# A minibinder sheet against a PadR-like regulator

The binder covers a surface of a PadR-like family transcriptional regulator, from the Terrabacteria group, where leucines and alanines from several helices lie between a strand on one side and a proline-bearing loop on the other. Our 68-residue minibinder lays three strands across it. The structures and the direction of every change in binding come from computation, with no measurement to confirm them.

Target sequence: MSALTPDETILGLLASQPQHGYQLLETFNQPDHLGNVWNLSTSQLYAVLKRLEREGWITGQQMISDTAPARTEYAITDAGARHLQAWLGEEHPSSSIRRVRVEFLSRMYVAQRLNLPAAPIISRQRESCKEAQARLLNGRHDDAAGIGWLAMELANAQLEAVLKWIDQCEMALSSPLHK

Starting binder: MSPREFAADEAERLRREIERRLGVEVYFVAIIYSPDPDSPRIYIRFLFFFVDPSGTLFILSYEVEYEQ

Co-folded model of the target and the binder:
């Protein structure tokens, strides 16, 4: 399982438009955007940008200004776009609660910025969570009420809550008043 | 013609051609300008985002040279 990083989210933002690091940081820190999804420091952001540039997924160009310090404007490359494409089209997204909360919302945010349909992202996430729940319930045995049973019951309760929340997200995004 | 006016016209022409040839709807077009440091050329890249009939996302890339 890969680390949970903002790499693909940054690629999506740069696909929507080339921009400076401070603009990316602003998106990750504003509550109306990704501020309630990620908590990304300045040093973390620039470390990620360096890694993405080293991987060849983004390029940076120094912008010269008469009135301000030089800034780097980043843009996605074709290799970065291919990685973004694979990430947005992930057929088997994780059903872990932490990844649902962060990755699913990040995919939804990027899809919104790129004017992409949300339905495939929502459907695949729902399917993965249903499959995880089915596996959990199928492995469920009538143990004496031990810690293992409690752990499975919590996992199931979390998946039920997530599935209900995904349905609420789908309904909210279909409303004209919220667009 | 300015590079931005050229890119807008070219993006619309290419978008319509992609939609016609592939039977898809293009949802977003990104335009990325890369000036050549050694010449008056500007490389203009277009990224077309669309979904095929099966629901699979594709990003098609196209690049042109523009000379000022």
């Amino acid at each position: 399982m890969s680390a949970l990083t903002p790499d693909e989210t940054i690629l999506g933002l740069l696909a929507s438009q080339p921009q400076h690091g401070y603009q990316l940081l602003e998106t990750f820190n504003q509550p109306d955007h990704l501020g309630n999804v990620w908590n990304l420091s300045t040093s973390q952001l620039y470390a990620v940008l360096k890694r993405l540039e080293r991987e060849g997924w983004i390029t940076g160009q120094q912008m010269i200004s008469d009135t301000a310090p030089a800034r780097t404007e980043y843009a996605i490359t074709d290799a970065g776009a291919r990685h973004l494409q694979a990430w947005l089209g992930e057929e088997h997204p994780s059903s872990s609660i932490r990844r649902v909360r962060v990755e699913f919302l990040s995919r939804m945010y990027v899809a919104q910025r790129l004017n992409l349909p949300a339905a495939p992202i929502i459907s695949r996430q729902r399917e993965s969570c249903k499959e995880a729940q089915a596996r959990l319930l199928n492995g469920r045995h009538d143990d004496a009420a031990g810690i293992g049973w409690l752990a499975m019951e919590l996992a199931n309760a979390q998946l039920e809550a997530v599935l209900k929340w995904i349905d609420q997200c789908e309904m909210a995004l279909s409303s004209p008043l919220h667009k | 013609m300015s590079p931005r006016e050229f890119a807008a016209d070219e993006a619309e022409r290419l978008r319509r051609e992609i939609e016609r040839r592939l039977g898809v709807e293009v949802y977003f077009v990104a335009i990325i300008y890369s000036p050549d440091p050694d010449s008056p050329r500007i490389y203009i890249r277009f990224l077309f985002f669309f979904v095929d009939p099966s629901g699979t996302l594709f990003i098609l890339s196209y690049e042109v040279e523009y000379e000022q």

On the binder's first strand, Y27 lies along target residues N115 to P117, F28 meets S16 and L114, and I32 covers P18. On the second, R45 forms a salt bridge with target D78, while F49 and V51 rest on L114 and P117. On the third, L57, I59 and S61 follow the target helix running from D78 to L88. Each round mutates the reference, meaning the best design so far, and is judged against it.

## Across the face of the sheet

In round 1, the F28L, A30K, L47M and L57S variant is predicted to bind far less avidly than the reference. It finds no reliable pose, so there are no new contacts to read. Serine probably cannot replace leucine against target L88 and L116, and lysine may be too long beside target A15. The starting design remains the reference.

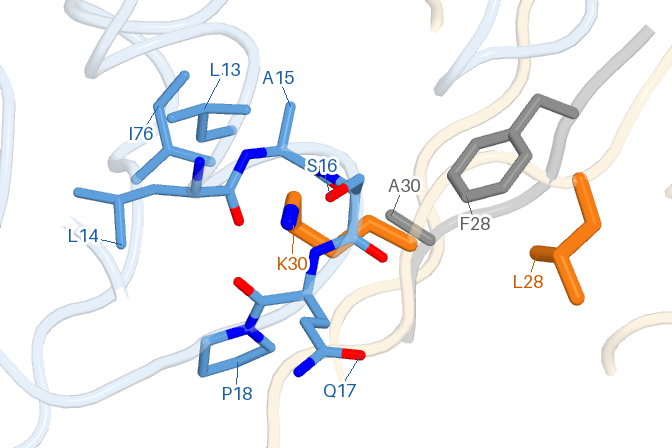
F28L and A30K are overlaid on the earlier pose near target A15 and S16, with old side chains gray, new ones orange and target residues blue. Here and below, any dashes link polar atoms that lie close in one sampled model; the discussion ignores those that don't recur across predictions.

Round 2 brings I32L, R45H, G55A and F58I, and if I had to sum up the prediction, it'd be much worse. The binder's placement becomes uncertain. Its R45 had reached both target D78 and the backbone of I76, which a shorter, mostly neutral histidine would presumably struggle to do. None of these mutations is kept.

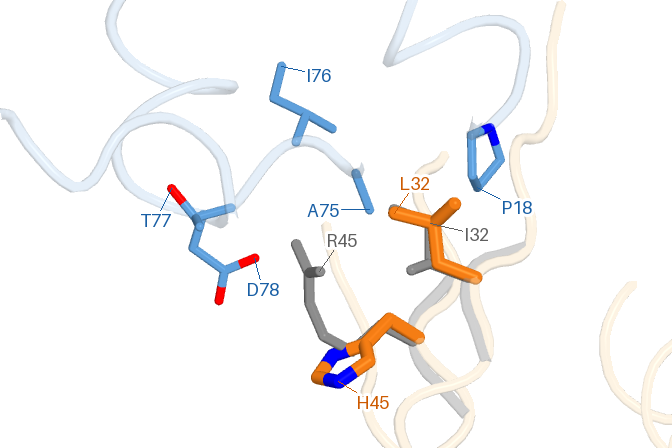
R45H and I32L are overlaid on the earlier pose beside target P18, I76 and D78.

If the binder takes S34F, L47I, L57Y and I59V in round 3, it is expected to bind more strongly. Y57 keeps leucine's contacts with target L88 and L116, extends to P120 and I121, and hydrogen-bonds to the backbone of P117. A ring tipped with a hydroxyl suits such a greasy patch with a free carbonyl at its edge.

Binder I47 now sits firmly on target A81, V59 retains the backbone hydrogen bond to Q85, and F34 only grazes the target. Elsewhere, binder F49 gains target A15 and L84 and I32 gains A75, although Y27 loses its bond to N115 and R45 leaves T77. I suspect the tyrosine matters most, but it is not tested alone. All four mutations enter the new reference.

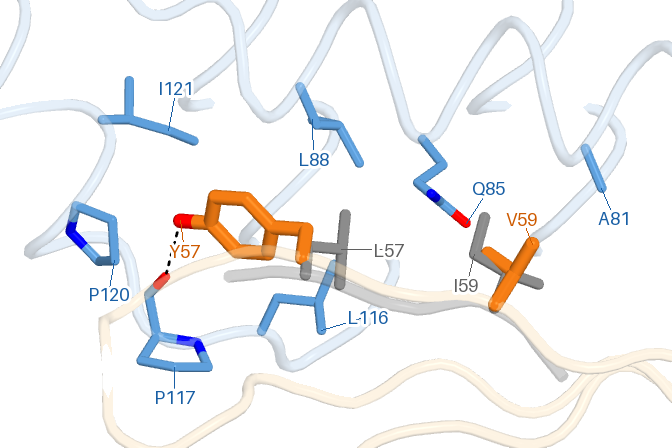
L57Y and I59V are shown with target A81, Q85, L88, L116, P117, P120 and I121.

Should the binder carry A30T, Y33L, S54K and F58V, as in round 4, its predicted affinity rises. Where alanine only brushed target A15, T30 packs against it and hydrogen-bonds to its backbone, plausibly because threonine offers both a methyl and a hydroxyl in little space. L33 and K54 make no lasting contact, and V58 stays marginal. Backbone bonds from binder positions 33 and 55 to target Q61 and R124 disappear, while binder S61 adds packing on D78. The credit belongs to the set, which is carried forward as the reference.

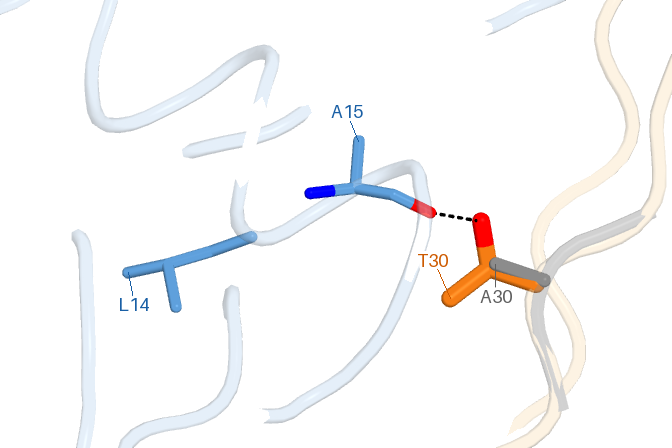
A30T is shown beside target L14 and A15.

## The outer strands and their partners

The round 5 variant, with G55Q, T56W, V59N and S61H, is modelled to bind far less avidly than the reference. The local contacts hardly explain this: N59 adds hydrogen bonds to target A81 and Q85, Q55 and W56 engage R124, and H61 still bonds to D78. Binder F49 does lose target L84 and L116, so the added contacts may come at the expense of central hydrophobic packing. The reference stands.

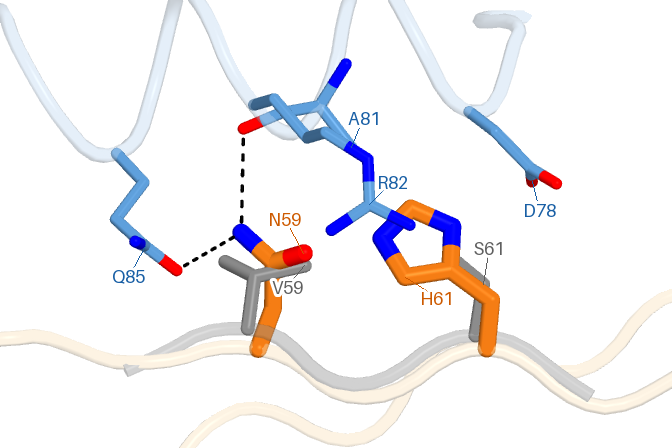
V59N and S61H are shown against target D78, A81, R82 and Q85.

For F28Y, I32S, R45M and S61P in round 6, my short version of the forecast is far worse. No convincing pose emerges. Serine would shrink the binder's cover of target P18, A75 and I76, methionine cannot make arginine's bond to the I76 backbone, and proline removes the hydroxyl facing D78 while probably distorting the strand. Any of these could contribute, and the set is dropped.

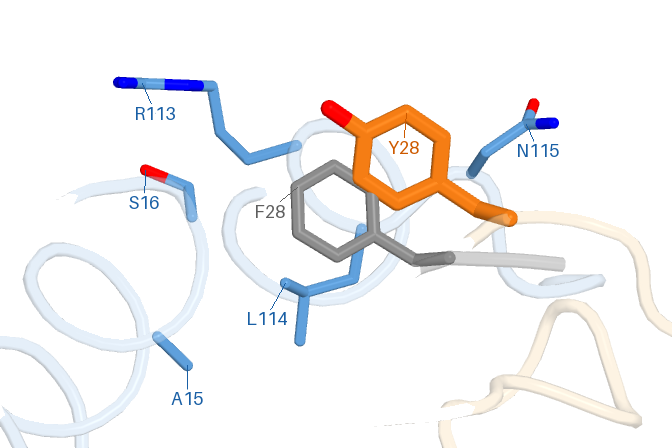
F28Y is superimposed on the earlier pose near target S16, R113 and L114.

Mutated by A8L, Y27G, I32A and V64R in round 7, the binder is predicted to bind less strongly. Positions 8 and 64 stay clear of the target. G27 gives up the ring that lay along target N115, L116 and P117, and A32 scarcely reaches P18 and A75. New backbone bonds to target Q61 and Q85 apparently fail to repay the lost packing, so the reference is unchanged.

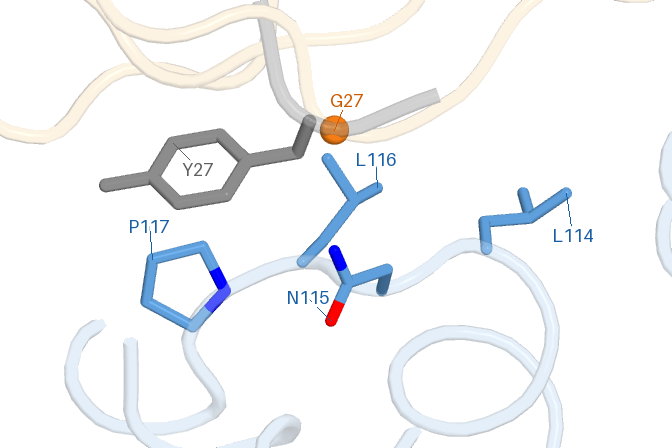
Y27G is shown beside target L114, N115, L116 and P117.

Should the binder carry round 8's L33F, F34Y, R45L and V59D, its computed affinity falls sharply. Without a trustworthy pose I can only infer why. Aspartate would put a charge where valine covers target A81, a helical turn from the acidic D78, and leucine would forfeit arginine's hydrogen bond to target I76. The variant is set aside.

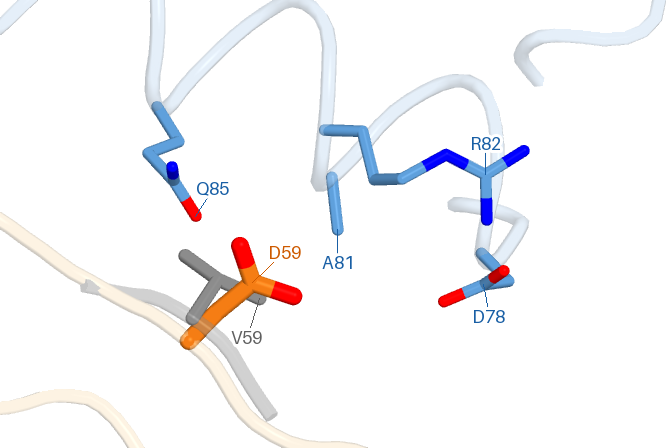
V59D is placed on the earlier pose among target D78, A81, R82 and Q85.

## The leucine patch and the middle of the interface

Round 9's L33P, F34L, F50Y and Y57L variant is expected to bind less avidly than the reference. Back as leucine, binder residue 57 still touches target L88 and L116 and picks up Q85, but loses P120, I121 and the bond to P117. Binder F49 also slips off target L116. This agrees with my reading of the tyrosine, although proline in the first strand may carry its own cost. We keep the reference.

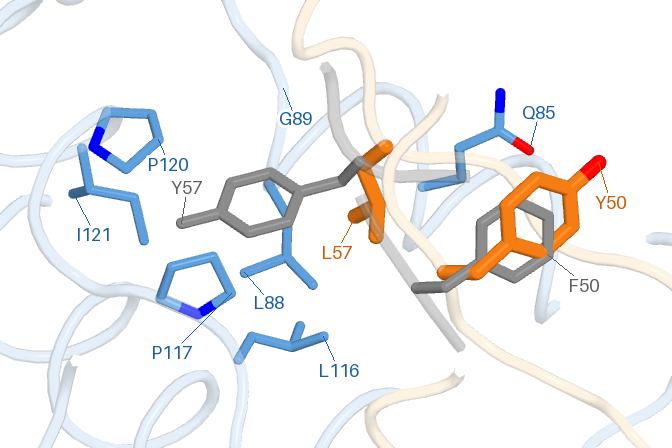
Y57L and F50Y are shown with target Q85, L88, L116, P117, P120 and I121.

Summed up briefly, the prediction for Y27E, T30I, F34L and I47W in round 10 is much worse. The complex has no dependable arrangement. Isoleucine lacks the hydroxyl that T30 offers the backbone of target A15, tryptophan may be too bulky over A81, and glutamate is a poor substitute for a ring against L116 and P117. Nothing carries forward.

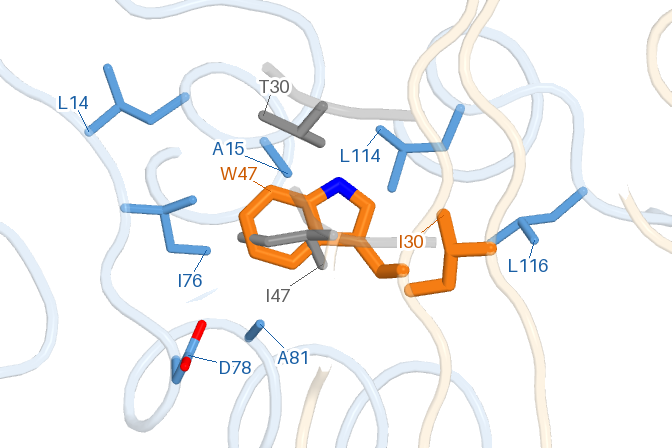
I47W and T30I are shown with target A15, I76, D78 and A81.

If round 11's I47K, F50Y, T56P and Y57H are made, the binder is predicted to bind far less strongly. Its position on the target is unresolved. Lysine would bring a charge against target A81, proline could disrupt the third strand, and histidine is shorter and more polar than the tyrosine spanning target L88 to I121. The reference holds.

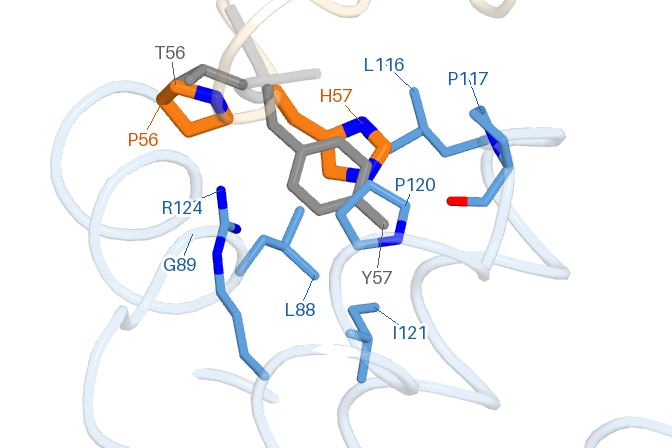
Y57H and T56P are overlaid on the earlier pose near target L88, P117, P120 and R124.

## The target's strand and the rims of the site

With T30S, I32Y, R45S and I47H in round 12, the binder's modelled affinity falls. S30 keeps the hydrogen bond to target A15 but loses the packing, as expected on removing a methyl. Y32 gains a bond to target Q61 but leaves I76, which S45 also fails to reach. H47 now touches target D78, while binder S61 loses its bond there. I read this as a looser hold around I76 and D78, and the set is not retained.

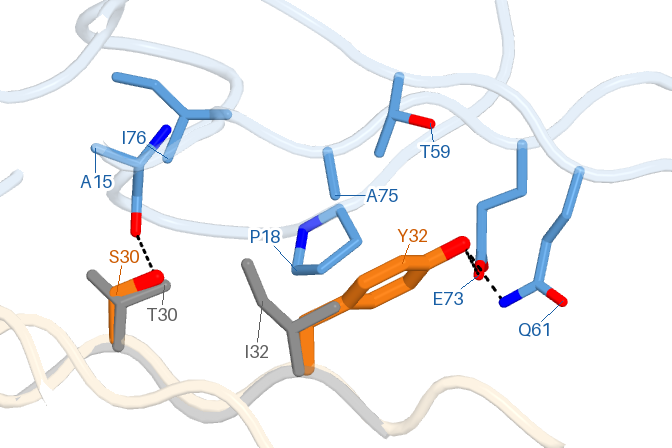
I32Y and T30S are shown with target A15, P18, Q61, A75 and I76.

The I32Y, P35S, V51R and V59L variant of round 13 is predicted to bind far less avidly than the reference. Here Y32 hydrogen-bonds to the backbones of target L14 and I76, R51 still rests on P117, and S35 remains peripheral. L59 reaches target L84, but binder F49 loses L84 and L116, and I47 loses A81. The larger leucine may crowd its neighbours, though no variant isolates it. The reference stays.

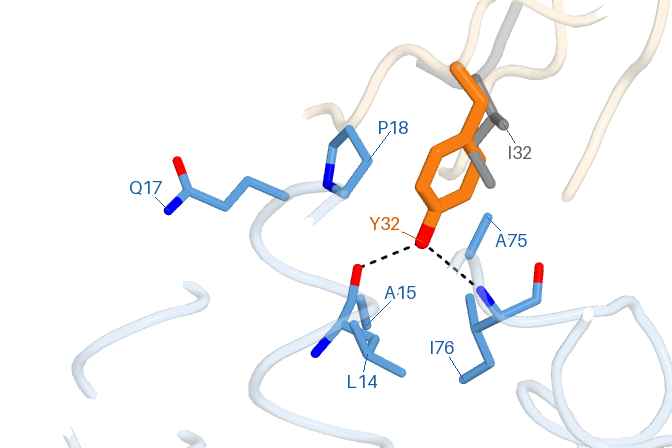
I32Y is shown among target L14, P18, A75 and I76.

Round 14 introduces Y27K, F34L, F49Y and S61E, and I'd put the computed verdict as far worse. No pose can be trusted. Binder F49 had been enclosed by target A15, L84, L114 and L116, where an added hydroxyl might find no partner. Glutamate at binder position 61 would face target D78 and probably repel it. These mutations are discarded.

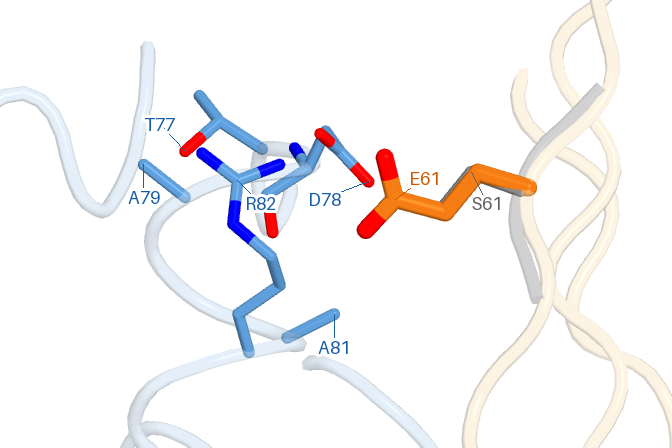
S61E is superimposed on the earlier pose beside target T77, D78 and R82.

Given F28I, I32F, F34W and F50N in round 15, the binder is expected to bind much less strongly. It does not settle into a clear pose. Isoleucine removes the ring that lay against target S16 and L114, and the larger aromatics may fit poorly near P18 and Q61, but that is conjecture. The reference is kept.

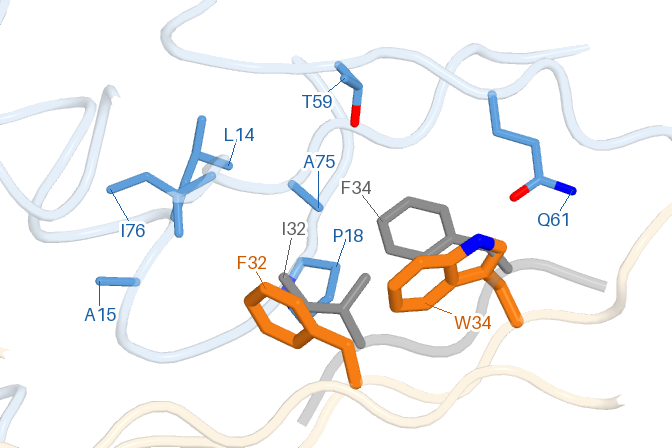
I32F and F34W are shown with target P18, T59, Q61 and A75.

Should the binder carry F28N, I32A, S39R and Y43S in round 16, its predicted affinity drops steeply. N28 retains target L114 but loses S16, and A32 again only skims P18 and A75, although binder F34 now leans on A75. Positions 39 and 43 have no stable target contact before or after. Thinner first-strand packing is a plausible cause, with effects on the binder's own fold also possible. This set is dropped too.

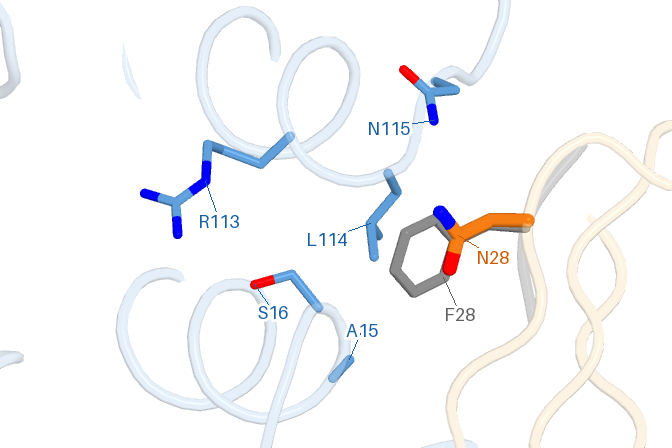
F28N is shown near target S16, R113 and L114.

## The whole interface

The best design is the round 4 reference, predicted to bind far better than the start and with a confidently modelled interface. It carries A30T, Y33L, S34F, L47I, S54K, L57Y, F58V and I59V.

Final binder: MSPREFAADEAERLRREIERRLGVEVYFVTIILFPDPDSPRIYIRFIFFFVDPKGTYVVLSYEVEYEQ

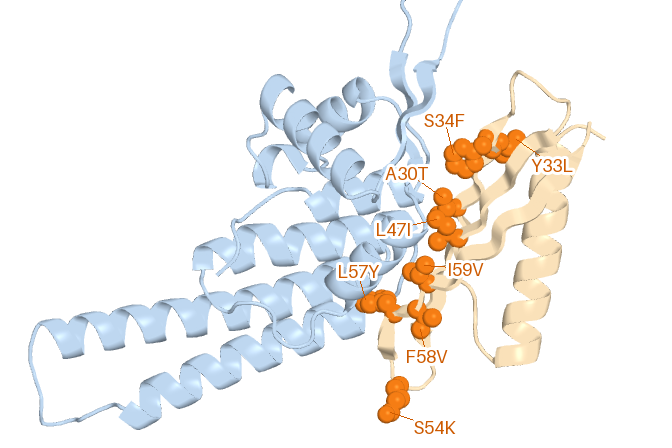
The final complex is shown with the target pale blue, the binder pale orange and the side chains that differ from the start as orange spheres.

Because mutations always arrive in groups, preferences at single positions are inferences. The predictions favor a snug hydrophobic centre, with binder F49 among the target's leucines and the compact, branched I47 and V59 over target A81. Around it they favor aromatic Y27 and F28 along target L114 to P117, V51 on P117, and I32 across P18, A75 and I76.

The favored polar groups mostly pack as well as bond: binder Y57 reaches the backbone of target P117, T30 the backbone of A15, and the small S61 the side chain of D78, while the long R45 bonds to the backbone of I76. The predictions argue against charge or extra bulk in the centre, acids near target D78, prolines within the strands and trimming the first strand's large side chains. Nor do they reward extra hydrogen bonds when the packing around binder F49 is lost.